Substitutions in a nanobody against a DUF3768 domain-containing protein

The target was a DUF3768 domain-containing protein from Alphaproteobacteria.

Target sequence: MGDDNSAAIARLNDAARTTLSDCRVVMTQGVADLGNVGEVFEKVCSYTDFNERNDPYGEHDFGSFEFAGQLVFWKFDYFDVDLLMHSPDASDPAVTCRVLTVMLAEEY

Starting nanobody, numbered sequentially along the chain: QWQLVESGGGLVQAGGSLRLSCTASGFIDRIILIGWYRQTAGNEREWVAFITGAGVTFYADSVKGRFTISRDNAKNTVYLQMNSLKPEDTAVYYCAALVRTNSVSLHWGQGTPVTVSS

Computed backbone of the complex, before any changes:
């Protein structure tokens, strides 16, 4: 069932985002240039503003917040463990390389 | 109680090297991200380098290739090796850590001054 799979994905995404572990973390040059990278990641790690409008599938795979007058996005992408294609199963960390990207909205 | 203690700052000639240390007292496994900011007089703090619990490193463009951040989990210590120092690297260097307890928060050390003379 998609809802059960979505809850499993959300749990893995939340664990990775809140610890910056069990994922690859990517920060764009635009975010680096904001000058307060630690505070940007504080907002990423503490993000809880999920609802049906911004997270309609319940995967907790995307979010946004304002920082220093800019709109910052974070998102997960799921690759196979060799980084050649999409993960065959994003709910299974043994076959997934989870990538968390932090970027400006204009870079999305 | 969490405490961050910096050391290793000082006076050095341009082209020289310094190694900064930051030791975290408390629960090392609660640190999500740890690294360094710097601040010059009259300016806001700017980030320098960070390292995650998994060992992923980030560097500001101005220090990339010259500074190396590393972590010794057994000693709860993060190091910033600063090579090829320039007068524009003169600043107070602050250790900063993003820590998860009941909530996520950024904690600061008291700073260690670095002066690079020409």
């Amino acid at each position: 069932m998609g809802d059960d799979n979505s809850a499993a994905i959300a749990r893995l995404n939340d664990a990775a985002r809140t610890t910056l572990s069990d994922c690859r973390v990517v920060m764009t040059q635009g975010v680096a240039d904001l000058g307060n990278v630690g505070e940007v990641f504080e907002k990423v790690c503490s993000y809880t503003d999920f609802n049906e409008r911004n997270d309609p599938y319940g995967e907790h795979d995307f979010g946004s917040f304002e920082f220093a007058g800019q709109l910052v996005f974070w998102k997960f992408d799921y690759f196979d463990v060799d980084l050649l294609m999409h993960s065959p199963d994003a709910s299974d960390p043994a076959v997934t390389c989870r990538v968390l990207t932090v970027m400006l909205a204009e870079e999305y | 109680q969490w405490q961050l203690v910096e050391s290793g700052g000082g006076l050095v000639q341009a082209g020289g090297s310094l190694r900064l240390s930051c030791t975290a007292s408390g629960f090392i496994d609660r640190i999500i991200l740890i690294g360094w900011y710097r601040q010059t007089a009259g300016n806001e703090r700017e980030w320098v380098a960070f390292i995650t619990g998994a060992g992923v490193t980030f560097y500001a463009d101005s220090v990339k290739g010259r500074f190396t951040i590393s972590r010794d989990n057994a000693k709860n210590t993060v190091y910033l090796q600063m090579n090829s120092l320039k007068p524009e690297d003169t600043a107070v260097y602050y250790c900063a850590a993003l820590v998860r307890t009941n909530s996520v928060s950024l904690h600061w050390g008291q700073g260690t001054p670095v002066t690079v003379s020409s």

All structures and binding outcomes described here were predicted by computation, not measured.

Round 1. L98Y replaced the binder's CDR3 residue Leu98, which lay against target Phe41, Glu42 and Cys45. The predicted verdict was a greatly impaired binder. No reliable pose emerged, leaving no contacts to explain the loss.

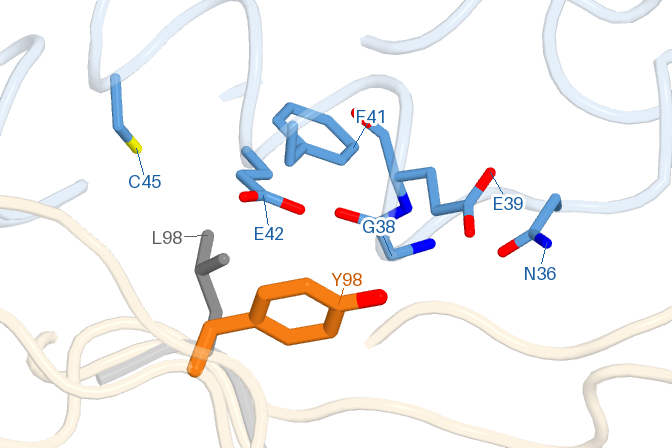
L98Y is shown with the old side chain in gray, the new one in orange and target residues, including Phe41, Glu42 and Cys45, in blue. In every panel, a dashed line is a polar contact in that particular model; a bond that most other predictions lack is treated as absent in the text.

Round 2. L33W altered Leu33 in CDR1, which touched target Phe41. With this substitution, affinity was expected to fall sharply. The binder could not be placed with confidence, perhaps because tryptophan was too bulky for the site.

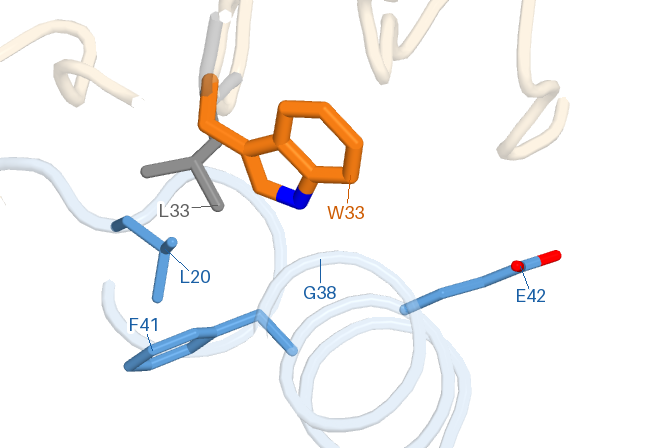
L33W is shown with target Leu20, Gly38, Phe41 and Glu42.

Round 3. V104L lengthened Val104 in CDR3, which contacted target Glu42, Cys45 and Ser46. In the model, the variant seemed to bind far less strongly than the starting design. Its pose was uncertain, so crowding against the target helix was only a possible cause.

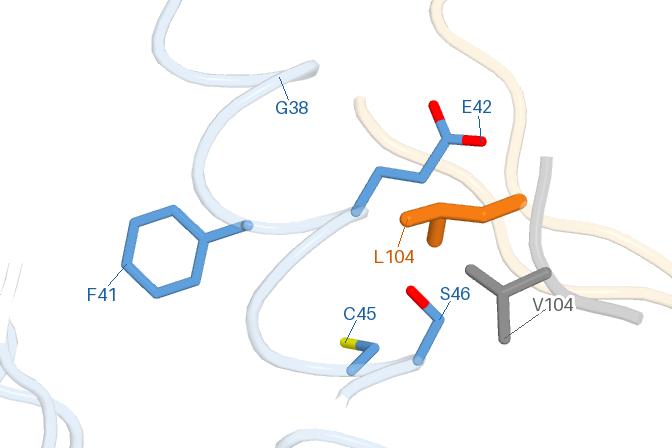
V104L is shown with target Glu42, Cys45 and Ser46.

Round 4. L33D put aspartate in place of the CDR1 leucine that met target Phe41. The computed verdict was a severely impaired binder. No dependable pose was obtained, but a charge would plausibly be costly to bury beside an aromatic ring.

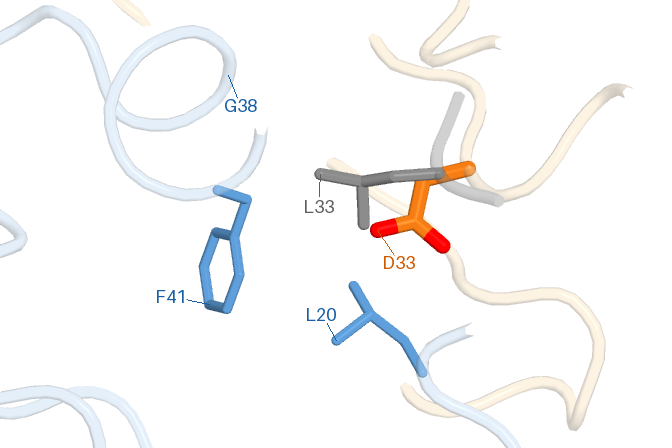
L33D is overlaid on the earlier pose, with target Leu20, Gly38 and Phe41.

Round 5. A54G removed the methyl group of Ala54 in CDR2, which only grazed target Leu20. Predicted affinity rose greatly, and this variant became the working design. Gly54 formed a backbone-to-backbone hydrogen bond with Leu20, and binder Thr52 also bonded to that backbone, while binder Phe50 left target Gly38. Glycine's small size and flexibility probably let the two loops approach closely.

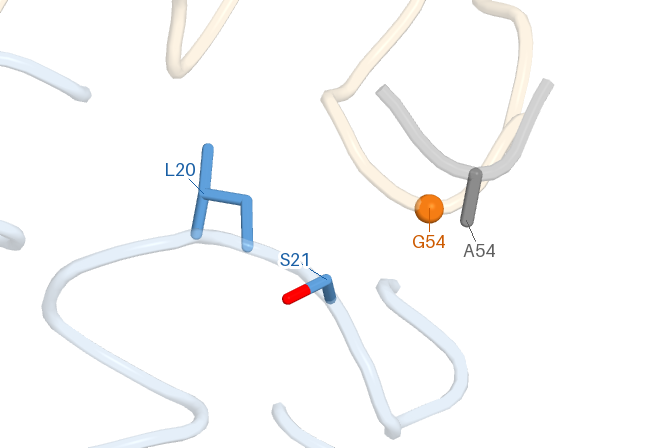
A54G is shown with target Leu20 and Ser21.

Round 6. T52F replaced Thr52 in CDR2, which rested on target Leu20 and hydrogen-bonded to its backbone. Modelled binding appeared far weaker than for the working design. Phe52 reached target Leu20, Val25 and Phe41, but binder Leu33 and Gly54 lost their interactions with Leu20. The added nonpolar contact apparently could not make up for the lost hydrogen bonds.

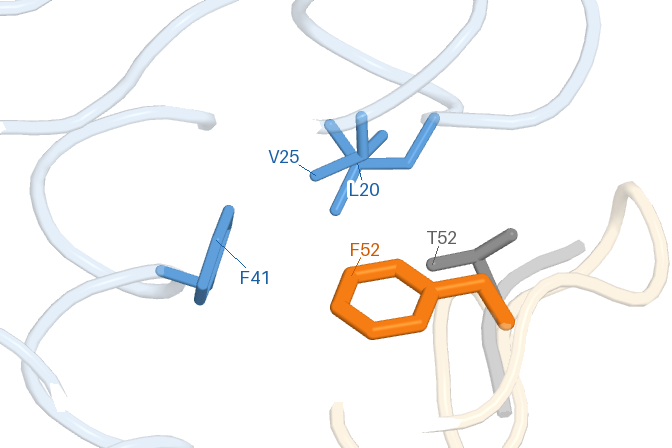
T52F is shown with target Leu20, Val25 and Phe41.

Round 7. L98Y, now made on the Gly54 background, replaced the CDR3 leucine lying on target Phe41, Glu42 and Cys45. The prediction was a much poorer binder. Tyr98 touched target Gly38 and Glu42 and hydrogen-bonded to Glu39, but gave up Phe41 and Cys45. Binder Ile32, Phe50 and Leu106 also lost contacts, suggesting that the larger ring unsettled the wider fit.

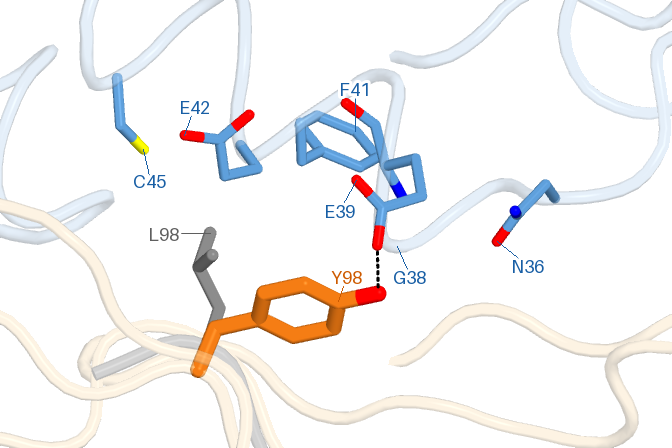
L98Y is shown with target Gly38, Glu39, Phe41, Glu42 and Cys45.

Round 8. F50Q exchanged Phe50 in CDR2, then against target Val37, for glutamine. A binder carrying it was expected to lose much of its affinity. No trustworthy pose resulted; a polar amide may have been a poor partner for this nonpolar patch.

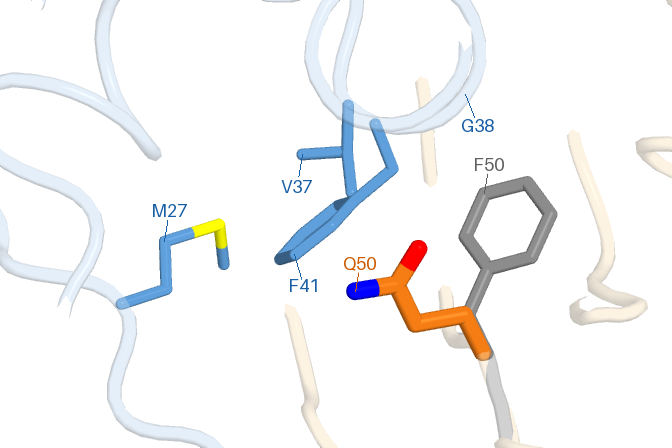
F50Q is overlaid on the earlier pose, with target Met27, Val37, Gly38 and Phe41.

Round 9. V56M changed Val56 in CDR2, which sat on Val25 in a target strand. The variant seemed, by prediction, to bind far less strongly than the working design. Met56 made no lasting contact, and binder Leu33, Leu98 and Leu106 each lost some packing. The long, flexible side chain probably found no seat on the strand.

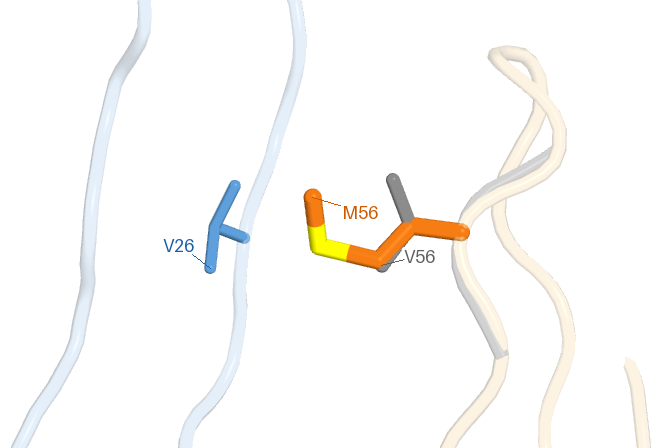
V56M is shown with target Val26, the old binder overlaid on the new pose.

Round 10. F58T removed the ring of Phe58 in CDR2, which spanned target Val25, Met27 and Phe41. The modelled verdict was a greatly impaired binder. Thr58 only brushed Met27, and the pose shifted, gaining contacts with target Gln29 while losing some with Thr19 and Leu20. Threonine was probably too small to cover this hydrophobic surface.

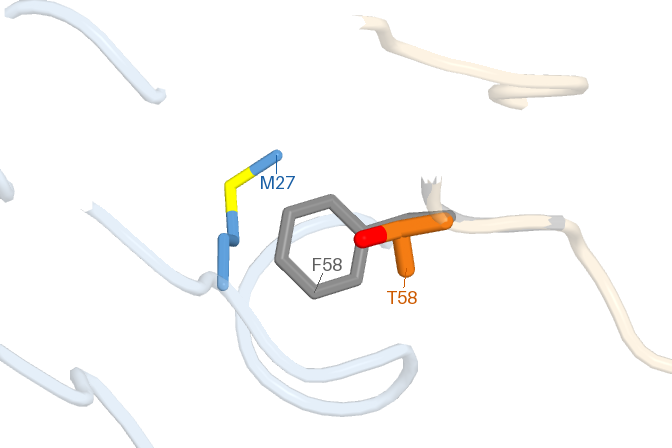
F58T is shown with target Met27, the old binder overlaid on the new pose.

Round 11. G54Y added an aromatic side chain at binder Gly54, whose backbone bonded to that of target Leu20. With tyrosine there, computed affinity fell steeply. The complex could not be modelled reliably, but the ring may have blocked the close approach of the loops.

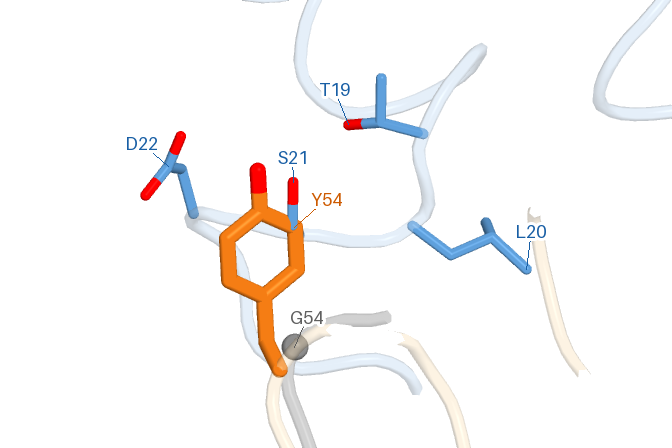
G54Y is overlaid on the earlier pose, with target Thr19, Leu20, Ser21 and Asp22.

Round 12. V104S replaced binder Val104, which at this stage touched target Glu42. Predicted binding seemed about as strong as that of the working design, which was retained. Ser104 scarcely reached Glu42; binder Leu98 left target Phe41, and binder Phe50 regained target Gly38. Together with round 3, this suggested that the position accepted a smaller residue more readily than a larger one, although the backgrounds differed.

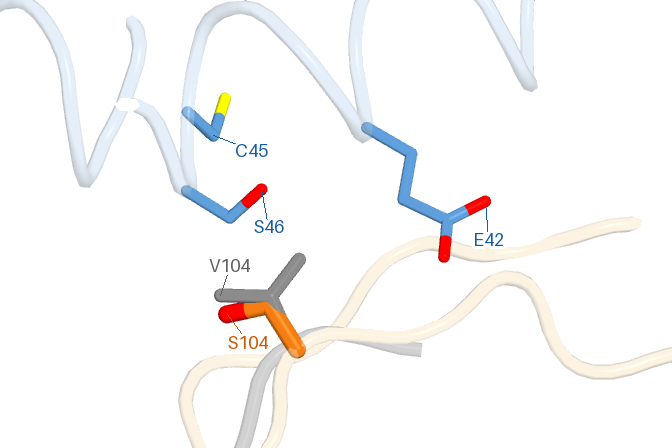
V104S is shown with target Glu42, Cys45 and Ser46.

Round 13. G54M placed methionine at binder Gly54, the backbone partner of target Leu20. The predicted verdict was an impaired binder. Met54 lay against target Ser21, but neither it nor binder Thr52 bonded to Leu20. As with alanine and tyrosine, a side chain here seemed to hinder the pairing of the loops.

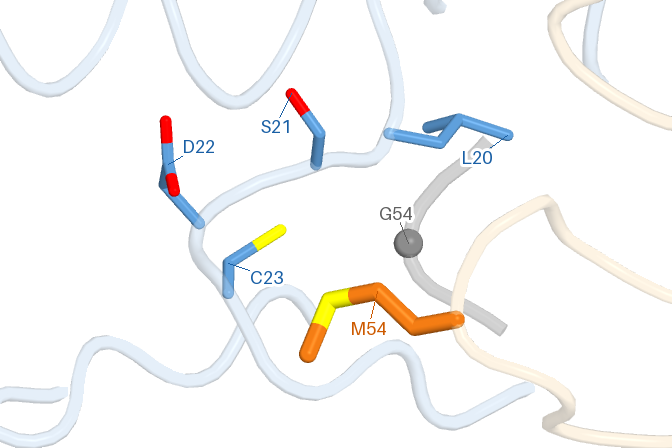
G54M is shown with target Leu20, Ser21, Asp22 and Cys23.

Round 14. L33F enlarged binder Leu33, which now touched both Leu20 and Phe41 of the target. Affinity was expected to drop substantially with this change. Phe33 kept Phe41 but traded Leu20 for target Gly38, and the hydrogen bond from binder Gly54 disappeared. Alongside the tryptophan and aspartate results, this pointed to a site suited to a medium-sized aliphatic residue.

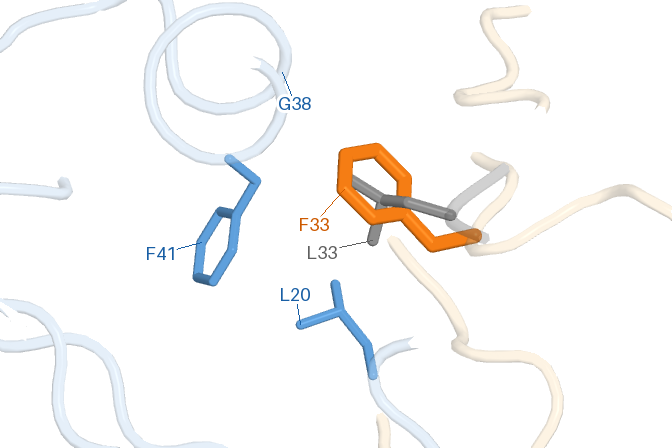
L33F is shown with target Leu20, Gly38 and Phe41.

Round 15. G53Y altered Gly53 in CDR2, which lightly touched target Thr19, Leu20 and Ser21. The modelled variant appeared to bind far more weakly than the working design. It had no well-defined pose; there was probably too little room for a ring between the loops.

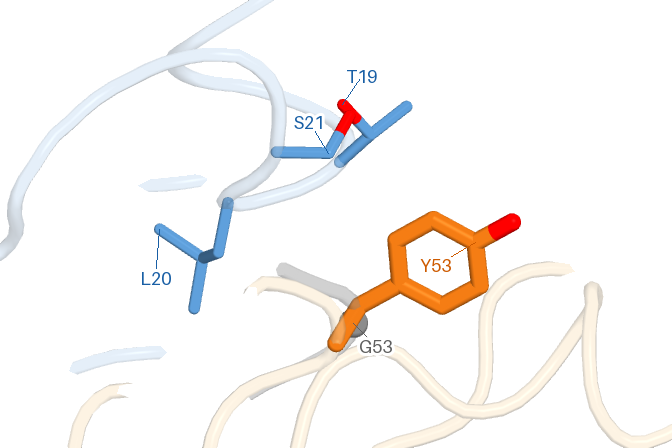
G53Y is shown with target Thr19, Leu20 and Ser21.

Round 16. V56D introduced an acidic residue at binder Val56, which rested on target Val25. The computed verdict was an improved binder, and A54G+V56D became the working design. Asp56 kept the Val25 contact, hydrogen-bonded to its backbone and lay against target Arg24, although binder Leu98 and Leu106 lost some packing. Unlike methionine, the short carboxylate apparently suited the exposed strand backbone, perhaps helped by the arginine's positive charge.

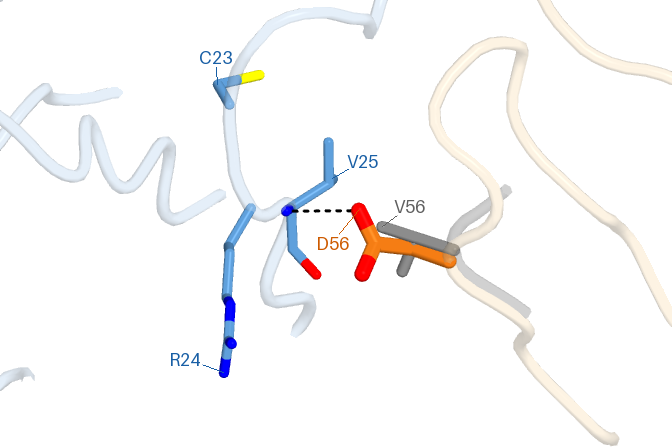
V56D is shown with target Cys23, Arg24 and Val25.

Round 17. L106W enlarged Leu106 in CDR3, then in contact with target Gly38. With tryptophan there, predicted affinity rose, and the substitution joined the working design. Trp106 stayed on Gly38 and hydrogen-bonded to target Glu42. Among other shifts, binder Phe58 regained target Phe41 and binder Lys64 bonded to target Gln29, while binder Tyr37 lost its bond to Gly38. The indole probably helped by covering the glycine while offering a hydrogen-bond donor to the acidic helix.

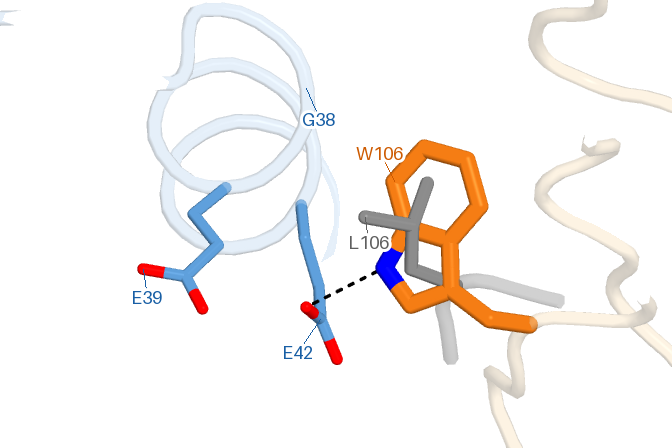
L106W is shown with target Gly38, Glu39 and Glu42.

Round 18. R100Y replaced Arg100 in CDR3, which touched target Thr18 and bonded to the backbones of Thr18 and Cys45. The variant seemed, as modelled, to bind about as strongly as the working design and was not adopted. Tyr100 had no persistent contact, and binder Val104 left Cys45. The contacts did not explain why these losses cost so little.

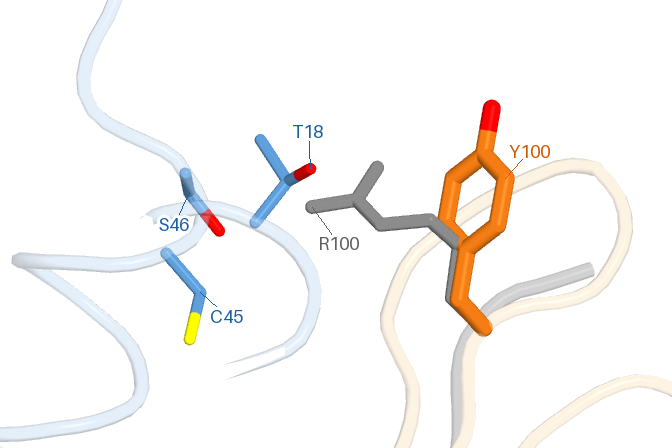
R100Y is shown with target Thr18, Cys45 and Ser46.

The best design overall was A54G+V56D+L106W, which had a confidently modelled interface and was predicted to bind far better than the starting nanobody.

Final sequence: QWQLVESGGGLVQAGGSLRLSCTASGFIDRIILIGWYRQTAGNEREWVAFITGGGDTFYADSVKGRFTISRDNAKNTVYLQMNSLKPEDTAVYYCAALVRTNSVSWHWGQGTPVTVSS

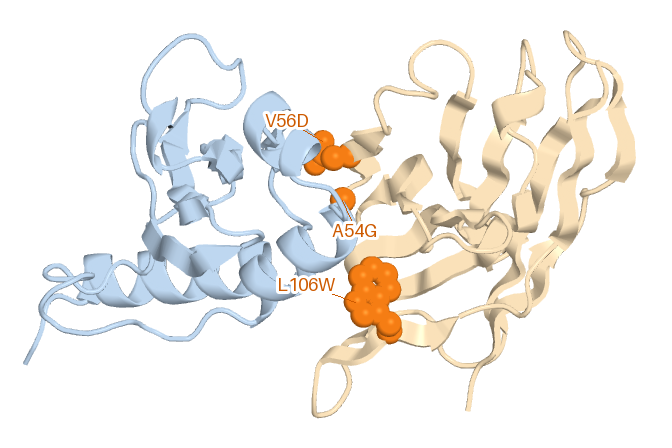
The final complex is shown with the target in pale blue, the binder in pale orange and the side chains that differ from the start as orange spheres.

The predictions favored a binder whose CDR2 fitted closely against the target backbone. Thr52 and Gly54 hydrogen-bonded to target Leu20, with Gly53 keeping the loop compact, and the short, acidic Asp56 engaged target Arg24 and Val25. The target's hydrophobic surface around Val25, Met27, Val37 and Phe41 was best served by aromatic residues at binder positions 50 and 58 and by leucine at 33. Along the target helix bearing Gly38 and Glu42, the models preferred leucine at binder position 98 and tryptophan at 106. Binder Ile32, Tyr37, Trp47, Asp61 and Lys64 also made contacts but were never varied.

The predictions disfavored added bulk at binder positions 52 to 54, aromatic or acidic residues at 33, methionine at 56, tyrosine at 98, leucine at 104 and polar replacements for the rings at 50 and 58. Tyrosine at 100 and serine at 104 were tolerated but brought no predicted gain.